# An antibody Fv against an Xre-like antitoxin helix-turn-helix protein

The target was an antitoxin Xre-like helix-turn-helix domain-containing protein from Gammaproteobacteria, and the sequence used may represent a single domain of it.

Target sequence: MTARTREQPDPAMVLSKAVLNAARQLTLRQDELGRVLGVHRSAITRLKKNLDLQPDSKQGELALLLIRAARALFALTGGDEDWIRHFMRSPNHLTDV

The binder was an antibody Fv, numbered here sequentially along each chain rather than by an antibody convention.

Starting design: VH: EVQLVESGGGLVQPGGSLRLSCATSGYTFIDHNMHWMRQAPGKGLEWVAGISPRYGDTSYADSVKGRFTISVDKSKNTLYLQMNSLRAEDTAVYYCAREIVNYDEDDTVAFDVWGQGTLVTVSS VL: DIQMTQSPSSLSASVGDRVTITCRASQDIINLLNWYQQKPGKAPKLLIYYADKLQSGVPSRFSGSGSGTDYTLTISSLQPEDFATYYCQQDLGEQLTFGAGTKVEIK

The predicted pose of the binder on its target:
């Protein structure tokens, strides 16, 4: 008996890719993404390899919130990654709150 | 050019206290986590403590927990190590070091810039 | 705590030799391993991070490899300036730990 090919992506894989992409767009280091998700940065290293963030977990709920925040910021800035990097790193903006 | 300069080392008796400083320049201070390492004479490297200047989180080696306090002054771009209840085994050259930042690849806690070190001698 | 067992503790080699230094972790550290070079009286210098990434400014004769618990630093053609002590360091745990070091001496 062989495993069936899935046409629909695994929800955990979809969420994992989305949150990692959101972190990249927001220029978050792994320790900063860990702070958002309430995990140690090594769990982010494991997440990148395993893509196994469960949507119905506490971490999954926080990931959805981060993804929504990233999409809102990306829409407000027109997708300017250099501007987002400057904004996220400014001592008087979100990273200091 | 990024520079880290330690100061405050010296001779101290067991049970005494000493405060080390690490003056930093040439980079954005709050973007990098900062650490203290030490090396006893003729021995290997030992991690002592780490801090996030942006968030204030700290971590300590078990051998120094409760005796040492790592801190920063963001207005001076300066890292500190307050060392209390010093013991002979704390004798070492103390290095401050900057944690690497890599936004585009898998990240790690590696130390890409080190100071020259300051000697602490704990002896009767 | 994650213990790092580094071997050999010392070695002697000639200029031009291929040198390998190994580091074994007490558990899988998922490539969270870094390599440093330290010359007498100097601060350590980062060579390799994340098991196999070459730090900017480090000569290409240095390379890192390995996975899981076993990691290797290789110097493909030893040069006189490579006479130093080499340390591995893991960063999986909250307690960051170094290997005991490998002293590379020129014959």
């Amino acid at each position: 008996m062989t495993a069936r090919t899935r046409e629909q992506p695994d929800p955990a894989m979809v969420l994992s890719k989305a949150v990692l992409n959101a972190a990249r767009q927001l220029t978050l280091r792994q320790d900063e993404l860990g702070r958002v998700l309430g995990v140690h940065r090594s769990a982010i290293t494991r997440l990148k390899k395993n893509l196994d963030l469960q949507p119905d977990s506490k971490q999954g709920e926080l990931a959805l919130l981060l993804i929504r925040a990233a999409r809102a910021l990306f829409a407000l800035t027109g997708g300017d990654e250099d501007w987002i990097r400057h904004f996220m790193r400014s001592p008087n903006h979100l990273t200091d709150v | 050019e990024v520079q880290l300069v330690e100061s405050g080392g010296g001779l101290v008796q067991p049970g005494g206290s000493l405060r080390l400083s690490c003056a930093t320049s040439g980079y954005t201070f709050i973007d990098h986590n900062m650490h203290w390492m030490r090396q006893a004479p003729g021995k290997g490297l030992e991690w002592v403590a780490g801090i996030s200047p942006r968030y204030g989180d700290t971590s300590y080696a078990d051998s120094v927990k409760g005796r040492f306090t790592i801190s920063v002054d963001k207005s001076k771009n300066t890292l500190y190590l307050q060392m209390n209840s010093l013991r002979a085994e704390d004798t070492a050259v103390y290095y401050c070091a900057r944690e690497i930042v890599n936004y585009d690849e898998d990240d790690t806690v590696a130390f890409d810039v080190w100071g020259q070190g300051t000697l602490v001698t704990v002896s009767s | 705590d994650i213990q790092m067992t580094q071997s050999p503790s010392s070695l002697s080699a000639s200029v031009g030799d291929r040198v390998t230094i190994t580091c074994r972790a007490s558990q899988d550290i998922i490539n969270l391993l870094n390599w440093y070079q330290q010359k007498p009286g100097k601060a350590p210098k980062l060579l390799i991070y994340y098991a196999d990434k070459l730090q900017s400014g480090v000569p290409s004769r240095f390379s890192g490899s390995g996975s899981g618990t076993d990691y290797t630093l290789t110097i493909s053609s030893l040069q006189p300036e490579d006479f130093a002590t080499y340390y591995c360091q893991q960063d999986l745990g909250e307690q960051l730990t170094f290997g005991a070091g490998t002293k590379v001496e020129i014959k």

The site was largely helical and rich in basic side chains. One stretch of the target, from T27 to R35, mixed arginines with the acidic D31 and E32 and faced the heavy chain. Another, carrying H40, R41, S42, T45, R46, K48 and K49, lay mostly against the light chain. No experiment stands behind the structures or outcomes described here; all are computed predictions.

## The CDR-H3 loop beside target K48

Heavy-chain E105D left the ranking essentially unchanged. The glutamate had only brushed target K48, and the shorter aspartate made similarly faint contact with K48 and Q30. With the charge preserved, little seemed to depend on length, and the starting design was retained.

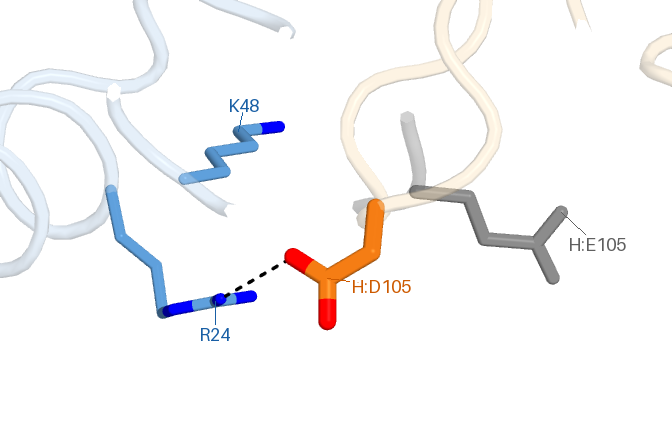
Heavy-chain E105D near target R24 and K48, with the old side chain in gray, the new one in orange and target residues in blue. In every panel, a dashed line is a polar contact in that particular model; the text counts only contacts that most of the models share.

The heavy-chain D106L mutant ranked lower and was discarded. The aspartate had made only glancing contact with target K48, yet with leucine the complex could not be modelled reliably. A hydrophobic side chain may have suited this acidic loop poorly, but the contacts did not establish a cause.

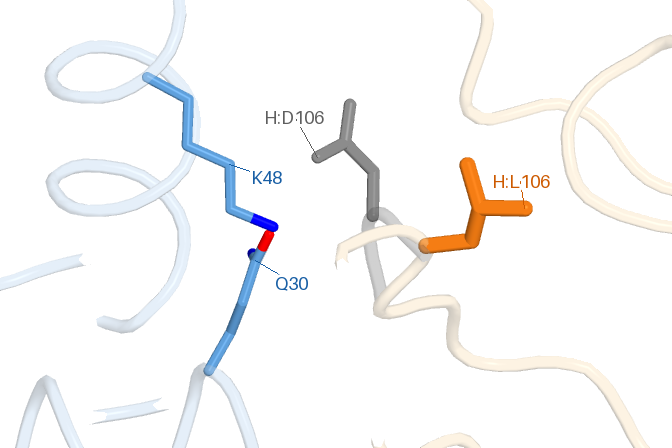
Heavy-chain D106L with target Q30 and K48.

## The light chain along target H40 to K49

Light-chain I30L ranked about level with the starting design and was not kept. Isoleucine had rested against target T45 and R46, with a backbone hydrogen bond to K49. Leucine lay against T45 and K49 instead, while light-chain D28 gained a salt bridge to that lysine. The two arrangements appeared to be of similar value.

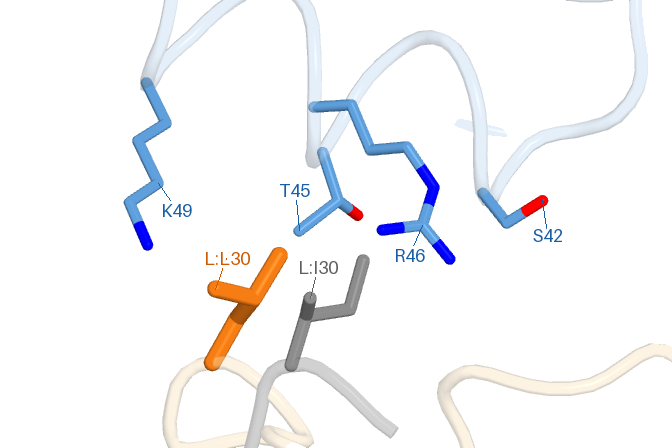
Light-chain I30L with target S42, T45, R46 and K49.

With light-chain N31D/E94D, the modelled interaction got stronger, and this mutant became the best design so far. In CDR-L1, an asparagine that had scarcely reached target K49 gave way to an aspartate of similar size that formed a salt bridge with it. In CDR-L3, shortening glutamate to aspartate turned a marginal contact with target H40 into a hydrogen bond. Each change placed a carboxylate beside a suitable partner, but because they came together, neither could be given the credit alone.

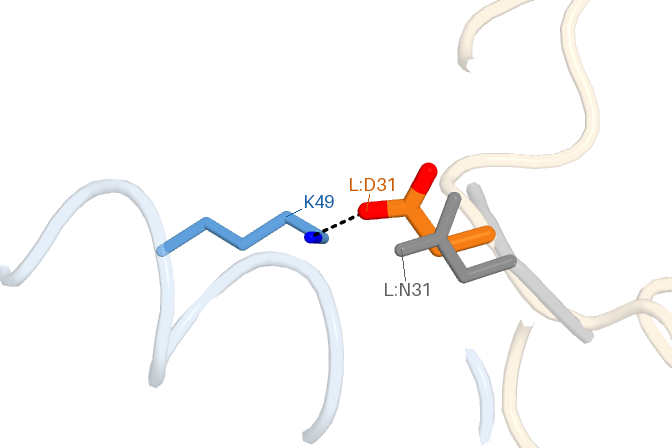
Light-chain N31D with target K49.

Light-chain I30Q/D91W weakened the modelled interaction and was dropped. Glutamine lost the packing of isoleucine against target T45 and R46. Tryptophan settled against target S42 but gave up the aspartate's salt bridge and backbone hydrogen bond to R41. Packing also disappeared between heavy-chain Y103 and target T27, and between light-chain L32 and target T45. New salt bridges from heavy-chain E99 and D107 to target R41, and a backbone hydrogen bond between light-chain L92 and target S42, apparently fell short of compensating.

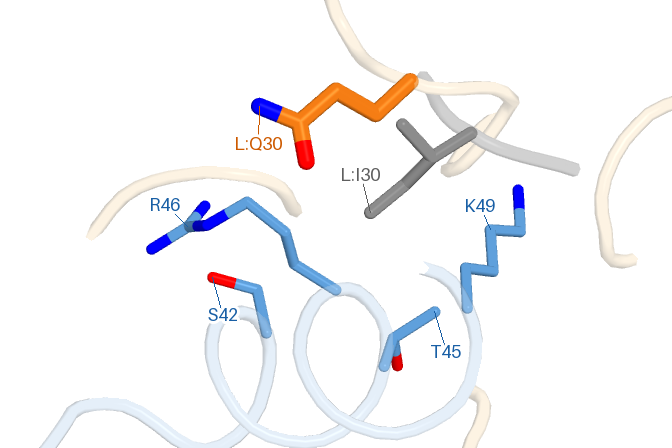
Light-chain I30Q with target S42, T45, R46 and K49.

## CDR-H3 against target T27 and R29

Heavy-chain Y103R/D104E ranked lower than the best design so far. The tyrosine had lain against target T27 and R29, whereas arginine found no lasting partner. At heavy-chain position 104, previously out of steady contact, glutamate packed against target R24 and made hydrogen bonds involving backbone atoms with R24 and K48. Replacing an aromatic ring with a positive charge near target R29 plausibly cost more than this gained, although the changes were not tested separately. Both were set aside.

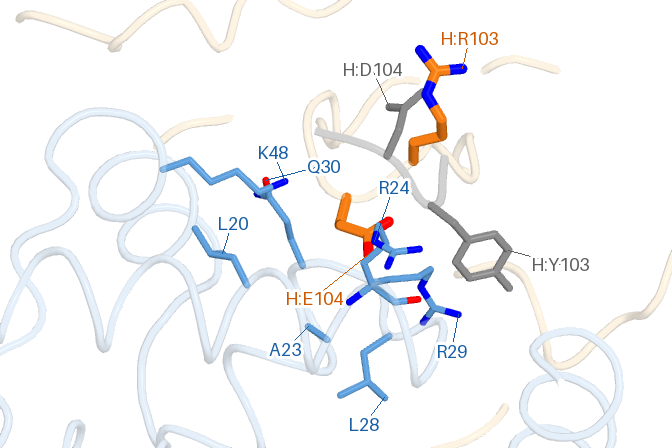
Heavy-chain Y103R/D104E with target residues including R24, R29, Q30 and K48.

## CDR-L3 beside target H40 and R41

Light-chain L96I made no appreciable difference to the ranking and was not adopted. Leucine had just grazed target R41, and isoleucine had no persistent contact with the target. So marginal a contact seemed dispensable.

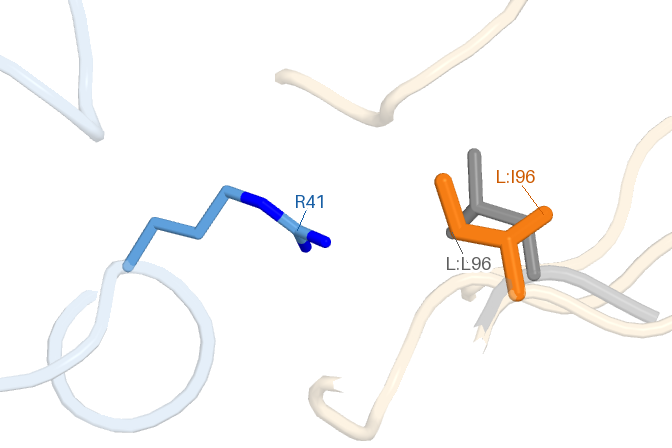
Light-chain L96I with target R41.

The modelled interaction got weaker with light-chain D94P. Proline lost the hydrogen bond to target H40 and offered no steady contact in return; its ring may also have constrained the loop. Elsewhere, heavy-chain Y103 gained packing against target R89, while heavy-chain D107 came close to the similarly charged target D31. The result suggested a useful role for the light-chain aspartate, which stayed.

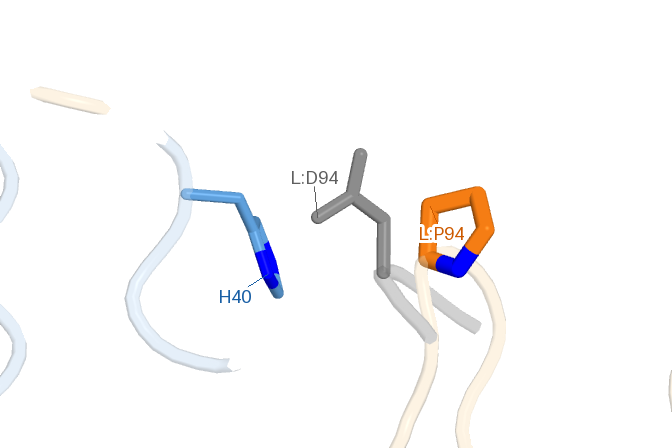
Light-chain D94P with target H40.

## Around the target lysines K48 and K49

Heavy-chain E105D, now made alongside the retained light-chain N31D/E94D, again left the ranking about where it was. Glutamate had skimmed target Q30 and K48, whereas aspartate packed against K48 and formed a salt bridge with it. Light-chain I30 also gained packing against target K49. The added contacts brought no clear benefit, perhaps because an exposed ion pair must compete with water, and the change was not kept.

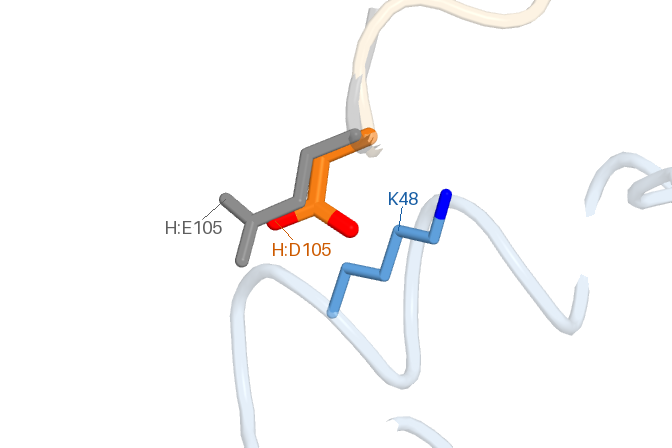
Heavy-chain E105D with target K48.

The heavy-chain E105Q/light-chain Y50Q mutant ranked far lower and was rejected. Beforehand, the glutamate had made only faint contacts, while the CDR-L2 tyrosine had packed against target T45 and hydrogen-bonded to K49. The mutant yielded no dependable bound structure. Loss of the tyrosine's ring and hydroxyl was a plausible cause, but removing a negative charge near a basic surface could also have contributed.

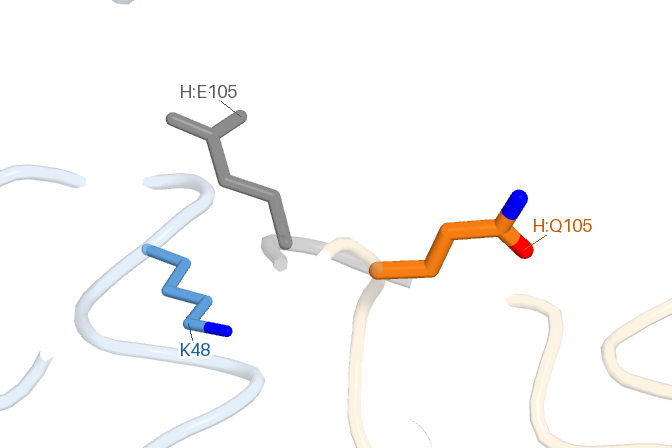
Heavy-chain E105Q with target K48.

## The loops facing target R41, K48 and K49

Light-chain G93R ranked higher and was carried forward as the best design so far. Glycine had made a backbone hydrogen bond to target R41, which the new arginine hardly contacted. However, neighbouring light-chain D94 gained a salt bridge to R41. The benefit was therefore probably indirect: replacing a flexible glycine may have favored a CDR-L3 shape that presented the aspartate to the target.

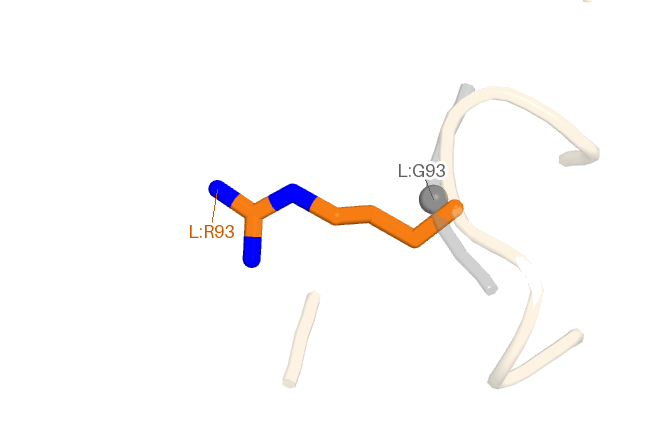
Light-chain G93R, with no target residue near enough to be drawn.

Heavy-chain M34I/E105D ranked on a par with this new best design and was not retained. Neither methionine nor isoleucine at the CDR-H1 position engaged the target consistently. In CDR-H3, the glutamate's backbone hydrogen bond to target K48 was reduced to a passing contact, at no evident cost.

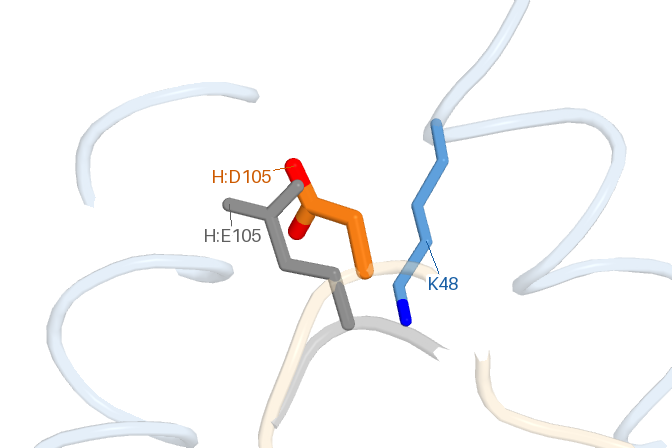
The heavy-chain E105D change of M34I/E105D, with target K48.

Made alone on the same background, heavy-chain E105D was likewise neutral. The backbone hydrogen bond to target K48 again disappeared, and light-chain Y50 no longer packed against target T45. Neither contact appeared decisive in this setting, and glutamate remained in place.

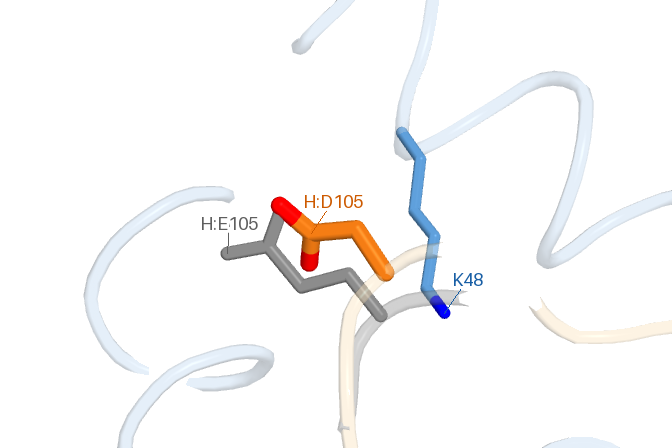
Heavy-chain E105D beside target K48.

Light-chain D31W/D91E made the modelled interaction much weaker and was discarded. Tryptophan lay against target K49 but could not replace the aspartate's salt bridge. Glutamate kept the backbone hydrogen bond to target R41 yet lost the salt bridge, suggesting that the same charge on a longer side chain fitted poorly. Light-chain L32 gained packing against target S42, while heavy-chain N33 lost a hydrogen bond to target R29. The broken ion pairs offered a likely explanation, though their shares could not be separated.

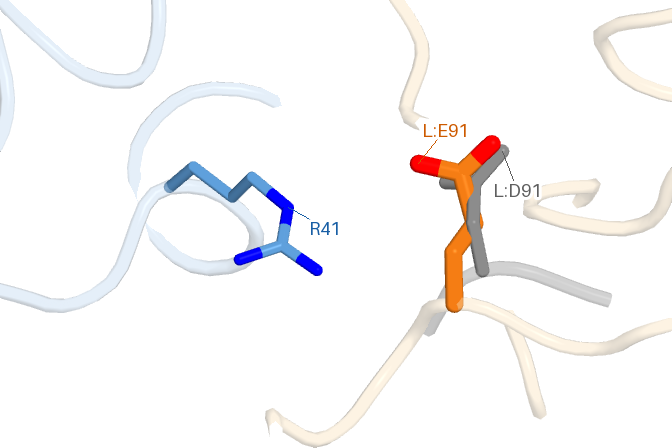
Light-chain D91E with target R41.

## CDR-H2 at target E32 and CDR-L3 at target R46

Heavy-chain Y55F/light-chain L92D ranked lower and was not carried forward. Phenylalanine preserved the packing against target E32 and R35 but lacked the hydroxyl for a hydrogen bond to E32. The light-chain aspartate, replacing a loosely engaged leucine, hydrogen-bonded to target S42 and formed a salt bridge with R46.

Further off, heavy-chain E99 and D107 gained salt bridges to target R41, and light-chain L32 packed against target S42. Meanwhile, heavy-chain N33 and V101 lost their hold on target R29, as did heavy-chain Y103 on target T27. Gains on one side of the site may thus have come at the expense of the other.

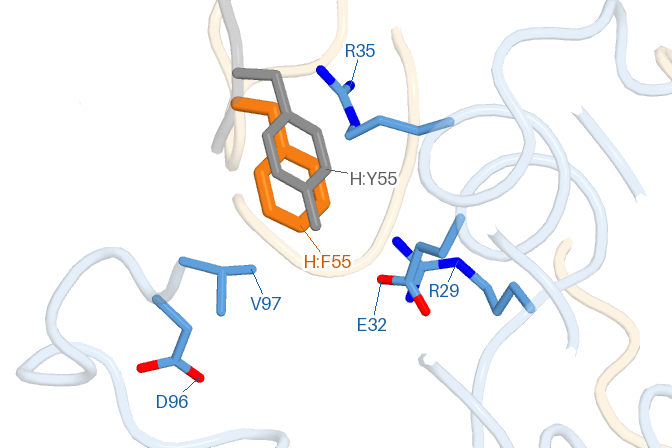
Heavy-chain Y55F with target R29, E32, R35, D96 and V97.

## The whole interface

The best design overall carried light-chain N31D/G93R/E94D with an unchanged heavy chain. It ranked far higher than the starting design, and its interface was predicted with moderate confidence.

Final design: VH: EVQLVESGGGLVQPGGSLRLSCATSGYTFIDHNMHWMRQAPGKGLEWVAGISPRYGDTSYADSVKGRFTISVDKSKNTLYLQMNSLRAEDTAVYYCAREIVNYDEDDTVAFDVWGQGTLVTVSS VL: DIQMTQSPSSLSASVGDRVTITCRASQDIIDLLNWYQQKPGKAPKLLIYYADKLQSGVPSRFSGSGSGTDYTLTISSLQPEDFATYYCQQDLRDQLTFGAGTKVEIK

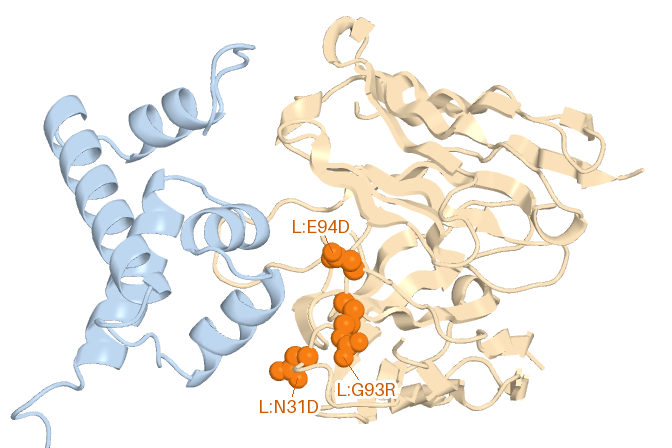
The final complex, with the target in pale blue, the binder in pale orange and side chains that differ from the start as orange spheres.

The predictions favored short acidic side chains facing the target's basic stretch: light-chain D31 for target K49, light-chain D91 for target R41, and light-chain D94 for target H40 and R41. Arginine was preferred to glycine at light-chain position 93, probably for its effect on the loop. Hydrophobic and aromatic side chains at light-chain I30, L32 and Y50 covered target T45. Across the site, heavy-chain N33, V101 and Y103 held target R29 through hydrogen bonding and packing, heavy-chain Y55 offered a ring and hydroxyl to target E32, and heavy-chain D57 paired with target R35.

Conservative changes were tolerated at heavy-chain 34 and 105 and light-chain 30 and 96. The predictions disfavored leucine at heavy-chain 106, proline at light-chain 94, and the paired changes that removed an interface tyrosine or light-chain D91. They favored added salt bridges only in designs that also preserved the heavy-chain contacts around target T27 and R29.